The target is a pyrimidine dimer DNA glycosylase, an enzyme that begins the repair of DNA damaged by ultraviolet light. The site spans several helices and loops, mixing aromatic and aliphatic side chains with polar and charged ones.

Target sequence: MTRINVIPVEELSDQHLIAEYRELPRALKWKGLDISNAPDKYCLGVGHIKWGRKHWVFCFNRYKELVKEMEYRGFNPLFKEPPLDGINTDSYGYYIATPEDYKLNIKRIKERYLMKPDWYRWTKRVKPDYLKGI

The binder is a nanobody, numbered sequentially along its chain, and it starts as: QVQLQESGGGLVQPGGSLRLSCAASGRLSGSYAASWFRQAPGKEREFVAVAIFSADSIFYADSVQGRFTVSRDDAKNTVYLQMNSLKPEDTAVYYCAINERITKYEQKEYWGQGTQVTVSA

The predicted pose of the binder on its target:
């Protein structure tokens, strides 16, 4: 299952970086979709995409960061602009990740990494410390 | 801790212009976003604009699109809201907020105290 991450894009494996880039449009193309009861706090699983739609400023900026990182690593993403489908002016849209959010995100990344540790690559980047020795 | 000081509000006639400033008390680290909100008496706070400087993107509420412009002066640690073609409906207290990354895992949000804009004949 792919996700929107809150850890720095530089720490993502090539695979997770590309996966998030492909996943993020689901949060930005929300016009006409129900966002009622969207979570205020970063979560994985149920409510995750609704959380992203509520925090569209974060997701917009995140998408641009993903593209910039992909280009740095020598990938050539076809779409470079966030596919924003309207602006939700009823919400602030910005999100400040907390230490608990980072821990939750890293926990999921560790779980996926341990399923296929030799498959993940960090082109032009160093594997983050929390994945070393595990 | 960074503090924000808003200024530039005042009384202006319909069709007039004002330039609001949001000055930070210290050097902001890179990659930040600045937002403007407003609140009229008896109403909820309303989004006006957001500049996502890390993404070189600026968005405006429909009610101000084409009349208001956000910009910044990095040398002065100041974000601006240029308000043209002002209408009585623009009367409100205007607030700025700045969000920045302090460290790899730490982000901060700062709010100003607000500046009054009054548009009346």
């Amino acid at each position: 299952m792919t996700r929107i991450n809150v850890i720095p894009v530089e720490e993502l494996s090539d695979q997770h970086l590309i996966a998030e880039y492909r996943e993020l449009p689901r949060a930005l193309k929300w016009k006409g979709l129900d966002i009622s009861n969207a979570p205020d706090k970063y979560c994985l699983g149920v409510g995750h995409i609704k959380w992203g739609r509520k925090h569209w400023v974060f997701c917009f900026n995140r998408y641009k960061e993903l593209v910039k990182e992909m280009e740095y690593r020598g990938f050539n993403p076809l779409f470079k602009e966030p596919p924003l489908d309207g602006i939700n002016t009823d919400s602030y849209g910005y999100y400040i990740a907390t230490p608990e959010d980072y821990k939750l995100n890293i926990k999921r990344i560790k779980e996926r990494y341990l399923m296929k540790p030799d498959w993940y690559r960090w082109t032009k980047r160093v594997k983050p410390d929390y994945l070393k020795g595990i | 801790q960074v503090q924000l000081q808003e200024s530039g509000g005042g009384l202006v006639q319909p069709g007039g212009s004002l330039r609001l400033s949001c000055a930070a008390s210290g050097r902001l680290s890179g990659s930040y976003a600045a937002s403007w909100f407003r609140q009229a008496p008896g109403k909820e706070r309303e989004f006006v604009a957001v500049a996502i400087f890390s993404a070189d993107s600026i968005f405006y509420a429909d009610s101000v699109q084409g009349r208001f412009t956000v910009s910044r002066d990095d040398a002065k640690n100041t974000v601006y809201l240029q308000m043209n073609s002002l209408k009585p409906e623009d009367t409100a207290v205007y607030y700025c907020a700045i969000n920045e990354r302090i460290t790899k895992y730490e982000q901060k949000e700062y709010w100003g105290q607000g500046t009054q804009v009054t548009v009346s004949a």

Every structure and binding effect described here is computed, not measured.

## Candidate 1

Is Lys104Arg/Tyr105Asn predicted to enhance affinity, reduce it, or leave it alone? It is predicted to reduce it sharply.

In the starting CDR3, both residues rest on target Pro8, and Tyr105 also meets target Tyr102 and hydrogen-bonds to target Glu11. The candidate yields no reliable pose. Arginine keeps the charge, whereas asparagine gives up a broad ring, so the second edit is the likelier culprit.

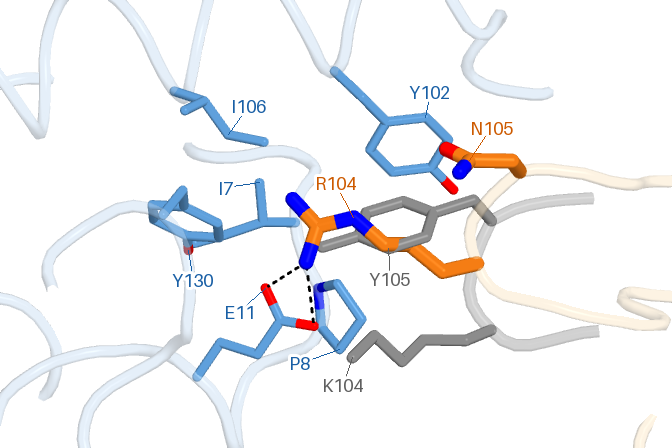
Lys104Arg/Tyr105Asn near target Pro8, Glu11 and Tyr102, with old side chains gray, new ones orange and target residues blue. The close-ups each come from a single predicted structure, whose polar contacts are dashed; the text follows the consensus of the predictions, so the two can differ.

## Candidate 2

Does Phe59Leu/Gln107Gly improve recognition of the target? No, predicted recognition worsens.

Phe59 in CDR2 lies against a hydrophobic patch of target Trp56, Phe60, Leu84 and Ile87, while Gln107 in CDR3 touches target Ile96. Both edits remove packing surface, and either could be why the candidate cannot be placed with confidence.

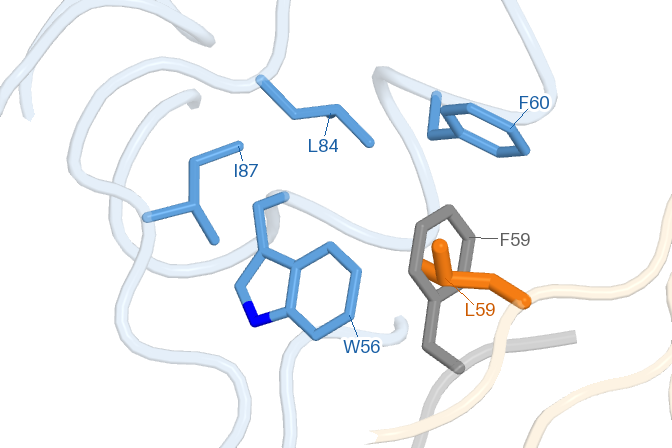
Phe59Leu beside target Trp56, Phe60, Leu84 and Ile87.

## Candidate 3

How does Asn99Ala/Glu109Met compare with the current lead, still the starting design? It probably outperforms it.

Both positions are in CDR3. Ala99 keeps asparagine's contact with target Tyr94. Glu109 packs against and hydrogen-bonds to target Tyr92, but Met109 lies on target Tyr94 and Ile96 instead. Nonpolar side chains plausibly suit this ring and branched chain better, and both edits carry forward.

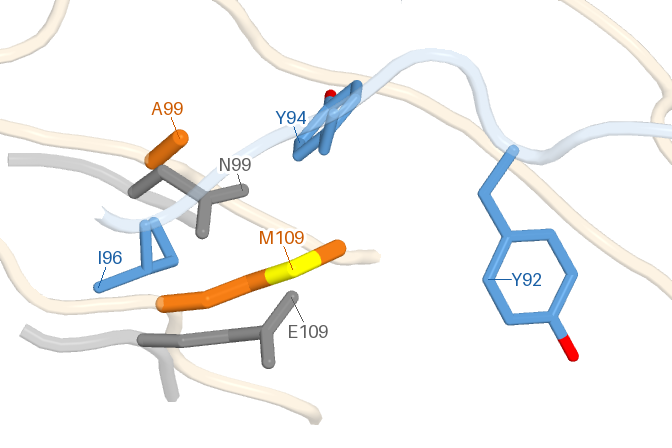
Asn99Ala/Glu109Met among target Tyr92, Tyr94 and Ile96.

## Candidate 4

Would you class Ala33Ile/Lys104Pro as affinity-enhancing, affinity-reducing or neutral? The prediction is affinity-enhancing.

Ala33 in CDR1 touches only target Tyr94, while isoleucine also reaches target Val57 and Asn61. Pro104 stays on target Pro8, and binder Gln107 gains a hydrogen bond to target Tyr94. Better filling or a stiffer CDR3 could each contribute. The pair joins the current lead.

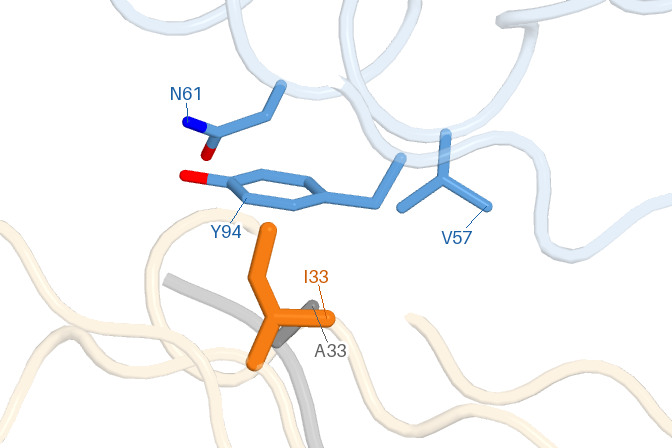
Ala33Ile between target Val57, Asn61 and Tyr94.

## Candidate 5

Does the binder recognize its target better with Ile52Pro/Phe59Asp? No, predicted recognition is far worse.

Ile52 in CDR2 normally covers target Val57, Phe60 and Asn61. Proline may distort that loop, and Asp59 would bring a charge into the hydrophobic patch around target Trp56. No trustworthy pose emerges, so these remain inferences.

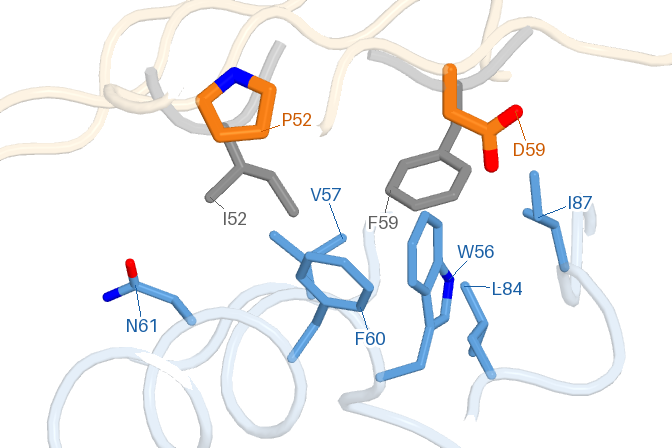
Ile52Pro/Phe59Asp laid onto the earlier design's pose, near target Trp56, Val57, Phe60 and Asn61.

## Candidate 6

Where does Arg101Pro/Tyr105Phe stand against the current lead? It probably falls far behind.

Arg101 in CDR3 only grazes target Glu65 and Tyr102, but proline could reshape the loop. Phe105 lacks the hydroxyl that tyrosine offers target Glu11. The model finds no dependable placement, and the two effects cannot be separated.

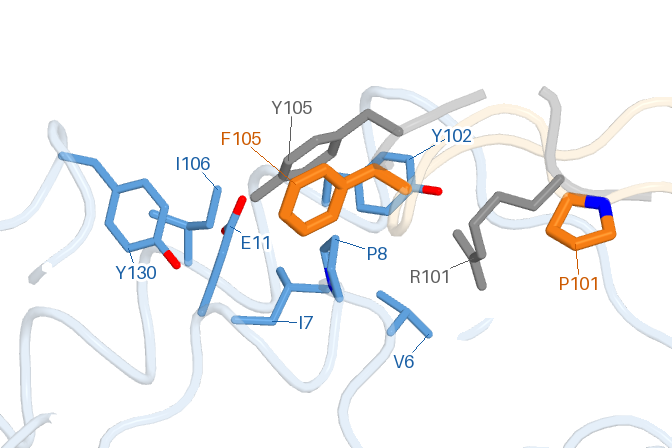
Arg101Pro/Tyr105Phe laid onto the earlier design's pose, near target Pro8, Glu11 and Tyr102.

## Candidate 7

Should Ile33Val/Pro104Lys raise affinity, lower it, or do neither? It is predicted to be about neutral.

Valine keeps target Val57 and Tyr94 but no longer reaches target Asn61. The restored Lys104 trades proline's packing on target Pro8 for a salt bridge with target Glu11. The changes may offset each other, or both may be minor. The current lead stays.

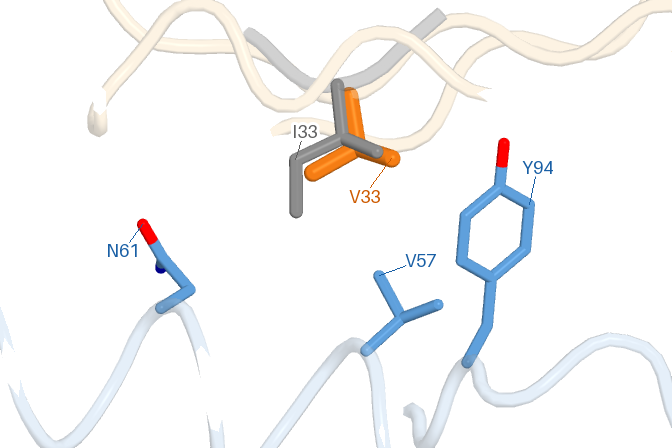
Ile33Val beside target Val57, Asn61 and Tyr94.

## Candidate 8

Does Phe59Val/Tyr105Asp confer better recognition? No, in the model it worsens greatly.

Val59 loses target Ile87. Asp105 keeps only target Tyr102, giving up Pro8 and Glu11, whose negative charge may repel it. Binder Ile33 and Ile52 also leave target Val57, and binder Ser54 loses its hydrogen bond to target Asn61. Shrinking both rings seems to unsettle the wider interface.

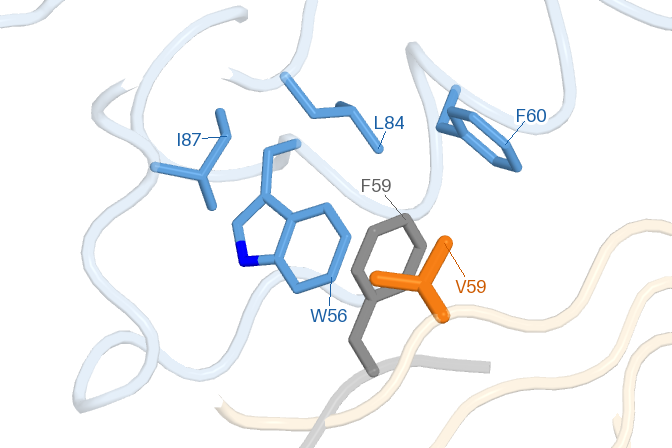
Phe59Val with target Trp56, Phe60, Leu84 and Ile87.

## Candidate 9

How does Ser54Thr/Pro104Leu fare beside the current lead? It probably matches it.

Threonine preserves the CDR2 hydrogen bond to target Asn61, and leucine takes over proline's contact with target Pro8. Binder Gln107 loses a hydrogen bond to target Tyr102 without evident cost. Each new side chain appears to do the old job, and neither is adopted.

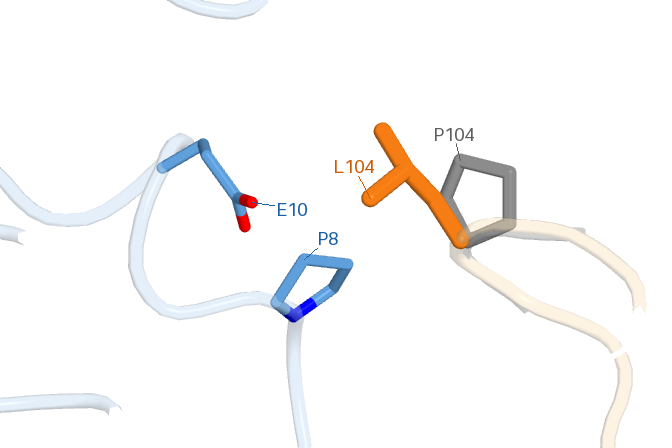
Pro104Leu near target Pro8 and Glu10.

## Candidate 10

Is Tyr105Val/Met109Phe favorable, unfavorable or neutral for affinity? It is predicted to be strongly unfavorable.

Val105 retains target Pro8 but loses Glu11 and Tyr102. Phe109 keeps target Tyr94 but loses Ile96. Binder Ser35 gains hydrogen bonds to target Tyr94 as binder Gln107 loses its own, which apparently cannot repay the missing contacts.

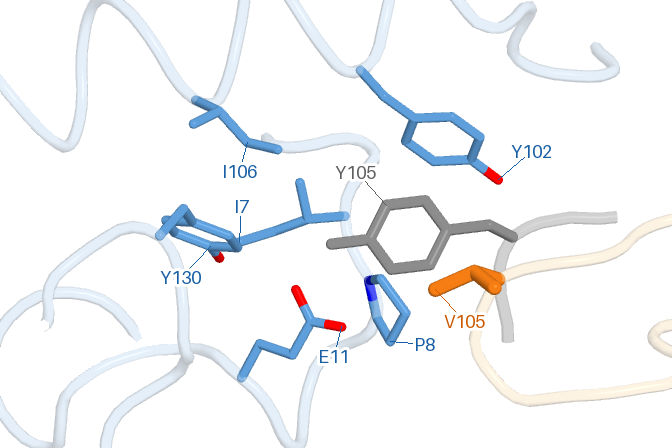
Tyr105Val near target Pro8, Glu11 and Tyr102.

## Candidate 11

Is recognition improved by Pro104Leu/Tyr105Phe? No, it is predicted to decline.

Leu104 still touches target Pro8. Phe105 keeps the ring's packing and makes a backbone hydrogen bond with target Tyr102, but the bond to target Glu11 disappears, as does that between binder Gln107 and target Tyr94. Since Leu104 is tolerated in candidate 9, suspicion falls on the missing hydroxyl.

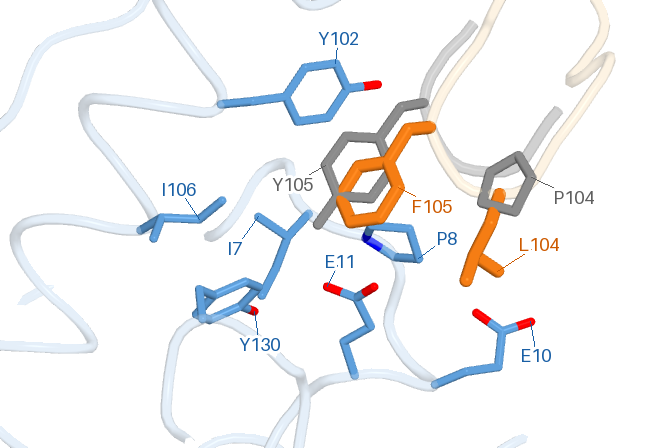
Pro104Leu/Tyr105Phe around target Pro8, Glu11 and Tyr102.

## Candidate 12

How does Val50Gly/Phe59His measure up to the current lead? It probably underperforms by a wide margin.

Val50 in CDR2 sits on target Trp56 and Val57, where glycine makes no lasting contact. The more polar His59 loses target Ile87. Binder Ile33 also loses two contacts, and framework Glu46 approaches the like-charged target Asp90. Thinning the hydrophobic core seems to let the binder shift.

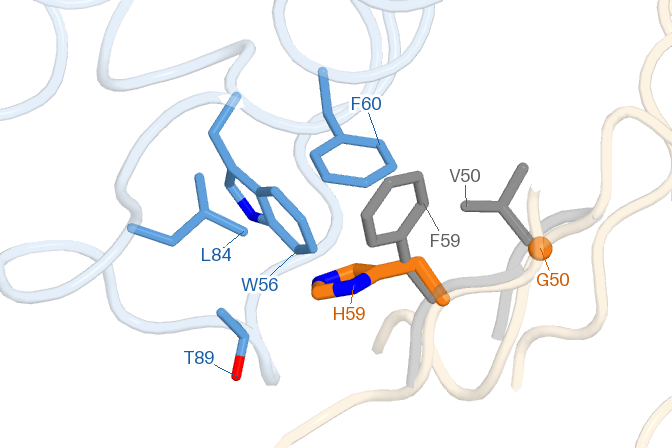
Val50Gly/Phe59His, with the old binder laid onto the new pose, near target Trp56, Phe60, Leu84 and Thr89.

## Candidate 13

Does Pro104Ile/Gln107Leu strengthen binding, weaken it, or leave it unchanged? It is predicted to weaken it considerably.

Ile104 maintains contact with target Pro8, and Leu107 with target Ile96. Leucine, however, cannot make glutamine's hydrogen bonds to target Tyr94 and Tyr102. That is the visible loss, though a branched residue at 104 might also strain the loop.

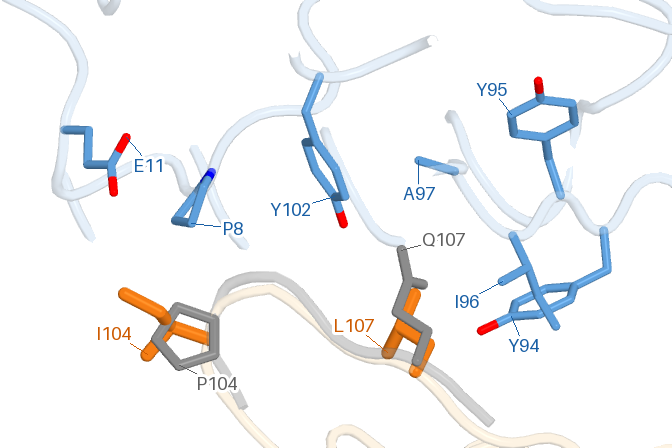
Pro104Ile/Gln107Leu among target Pro8, Tyr94, Ile96 and Tyr102.

## Candidate 14

Does Ile58Thr/Thr103Ala lead to better recognition? Yes, predicted recognition improves.

Neither position 58 in CDR2 nor 103 in CDR3 touches the target consistently, before or after. Binder Arg101 even comes near the like-charged target Arg62. The contacts do not explain this gain, but both edits enter the current lead.

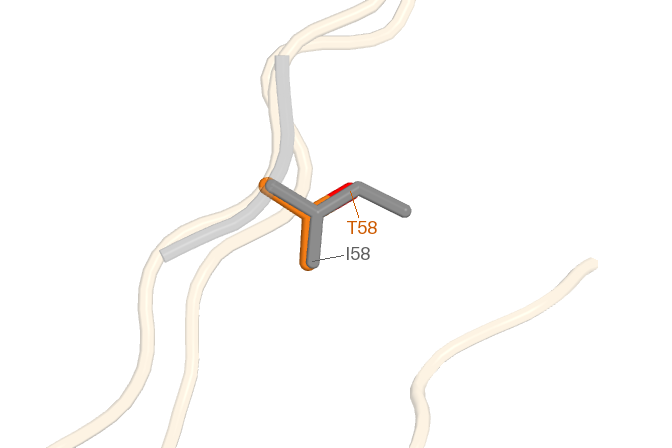
Ile58Thr, with no target residue close enough to be drawn.

## Candidate 15

How does Ile52Val/Ser54Gln compare with the current lead? It probably underperforms it.

Val52 keeps target Phe60 and Asn61 but loses Val57, as do binder Ile33 and Val50. Gln54 merely brushes target Asn61, where serine makes a hydrogen bond. One side chain may be too short and the other too long.

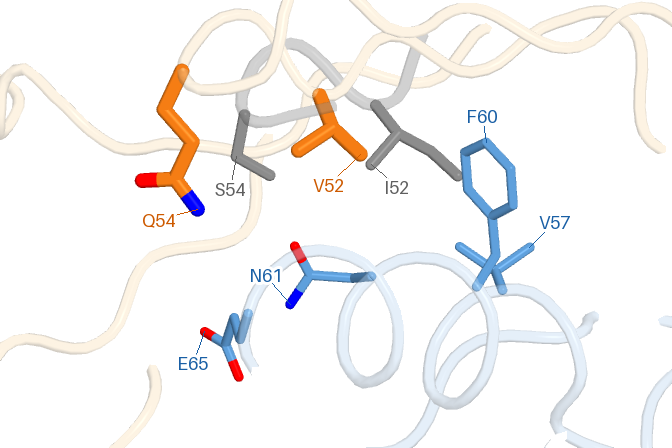
Ile52Val/Ser54Gln near target Val57, Phe60 and Asn61.

## Candidate 16

Is Ser57Val/Tyr105Ser affinity-enhancing, affinity-reducing or neutral? The prediction is affinity-reducing.

In CDR2, valine touches target Phe60 just as serine does. Tyr105 by now spans target Ile7, Pro8, Glu11, Tyr102 and Ile106, and Ser105 keeps only Tyr102. Binder contacts with target Val57 and Asn61 also fall away. A hydroxyl without the ring's reach seems insufficient.

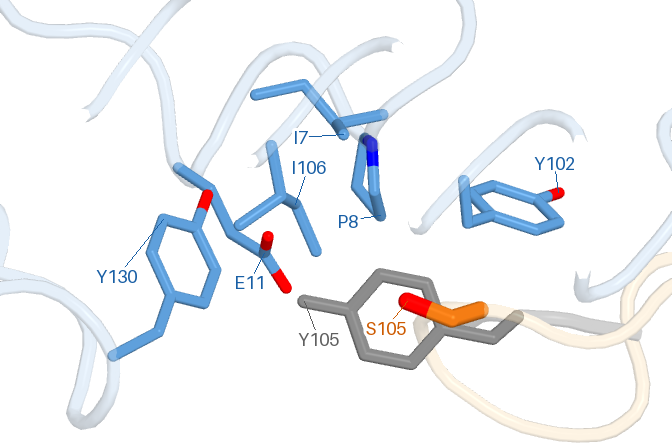
Tyr105Ser near target Ile7, Pro8, Glu11, Tyr102 and Ile106.

## What the target wants

The best design is candidate 14, which carries Ala33Ile/Ile58Thr/Asn99Ala/Thr103Ala/Lys104Pro/Glu109Met. Its interface is modelled with confidence, and it is predicted to be far better than the start.

Its sequence is: QVQLQESGGGLVQPGGSLRLSCAASGRLSGSYIASWFRQAPGKEREFVAVAIFSADSTFYADSVQGRFTVSRDDAKNTVYLQMNSLKPEDTAVYYCAIAERIAPYEQKMYWGQGTQVTVSA

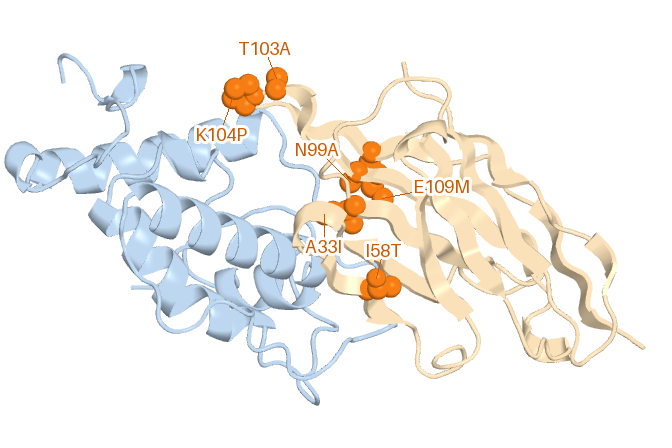
The final complex, with the target pale blue, the binder pale orange and side chains that differ from the start as orange spheres.

The predictions favor keeping two aromatic residues on the binder: Tyr105, with its ring on target Pro8 and Tyr102 and its hydroxyl toward Glu11, and Phe59, against target Trp56, Phe60 and Leu84. Every candidate that replaces either one fares worse, though always alongside a second edit.

Between them, the predictions favor aliphatic side chains at binder positions 33, 50 and 52 to cover target Val57, and a small hydroxyl-bearing residue at 54 for target Asn61. Toward target Tyr94 and Ile96, they favor the nonpolar pair Ala99 and Met109, with Gln107 supplying hydrogen bonding. The binder's framework residues Phe37 and Trp111 lie on target Tyr92, and its Phe47 on target Trp56, Ile87 and Thr89, though none is varied. Binder position 104 appears to accept proline, lysine or leucine.

On this evidence, avoid shrinking the hydrophobic core, placing acids at 59 or 105, stripping Gln107 of its polar group, or introducing proline at 52 or 101.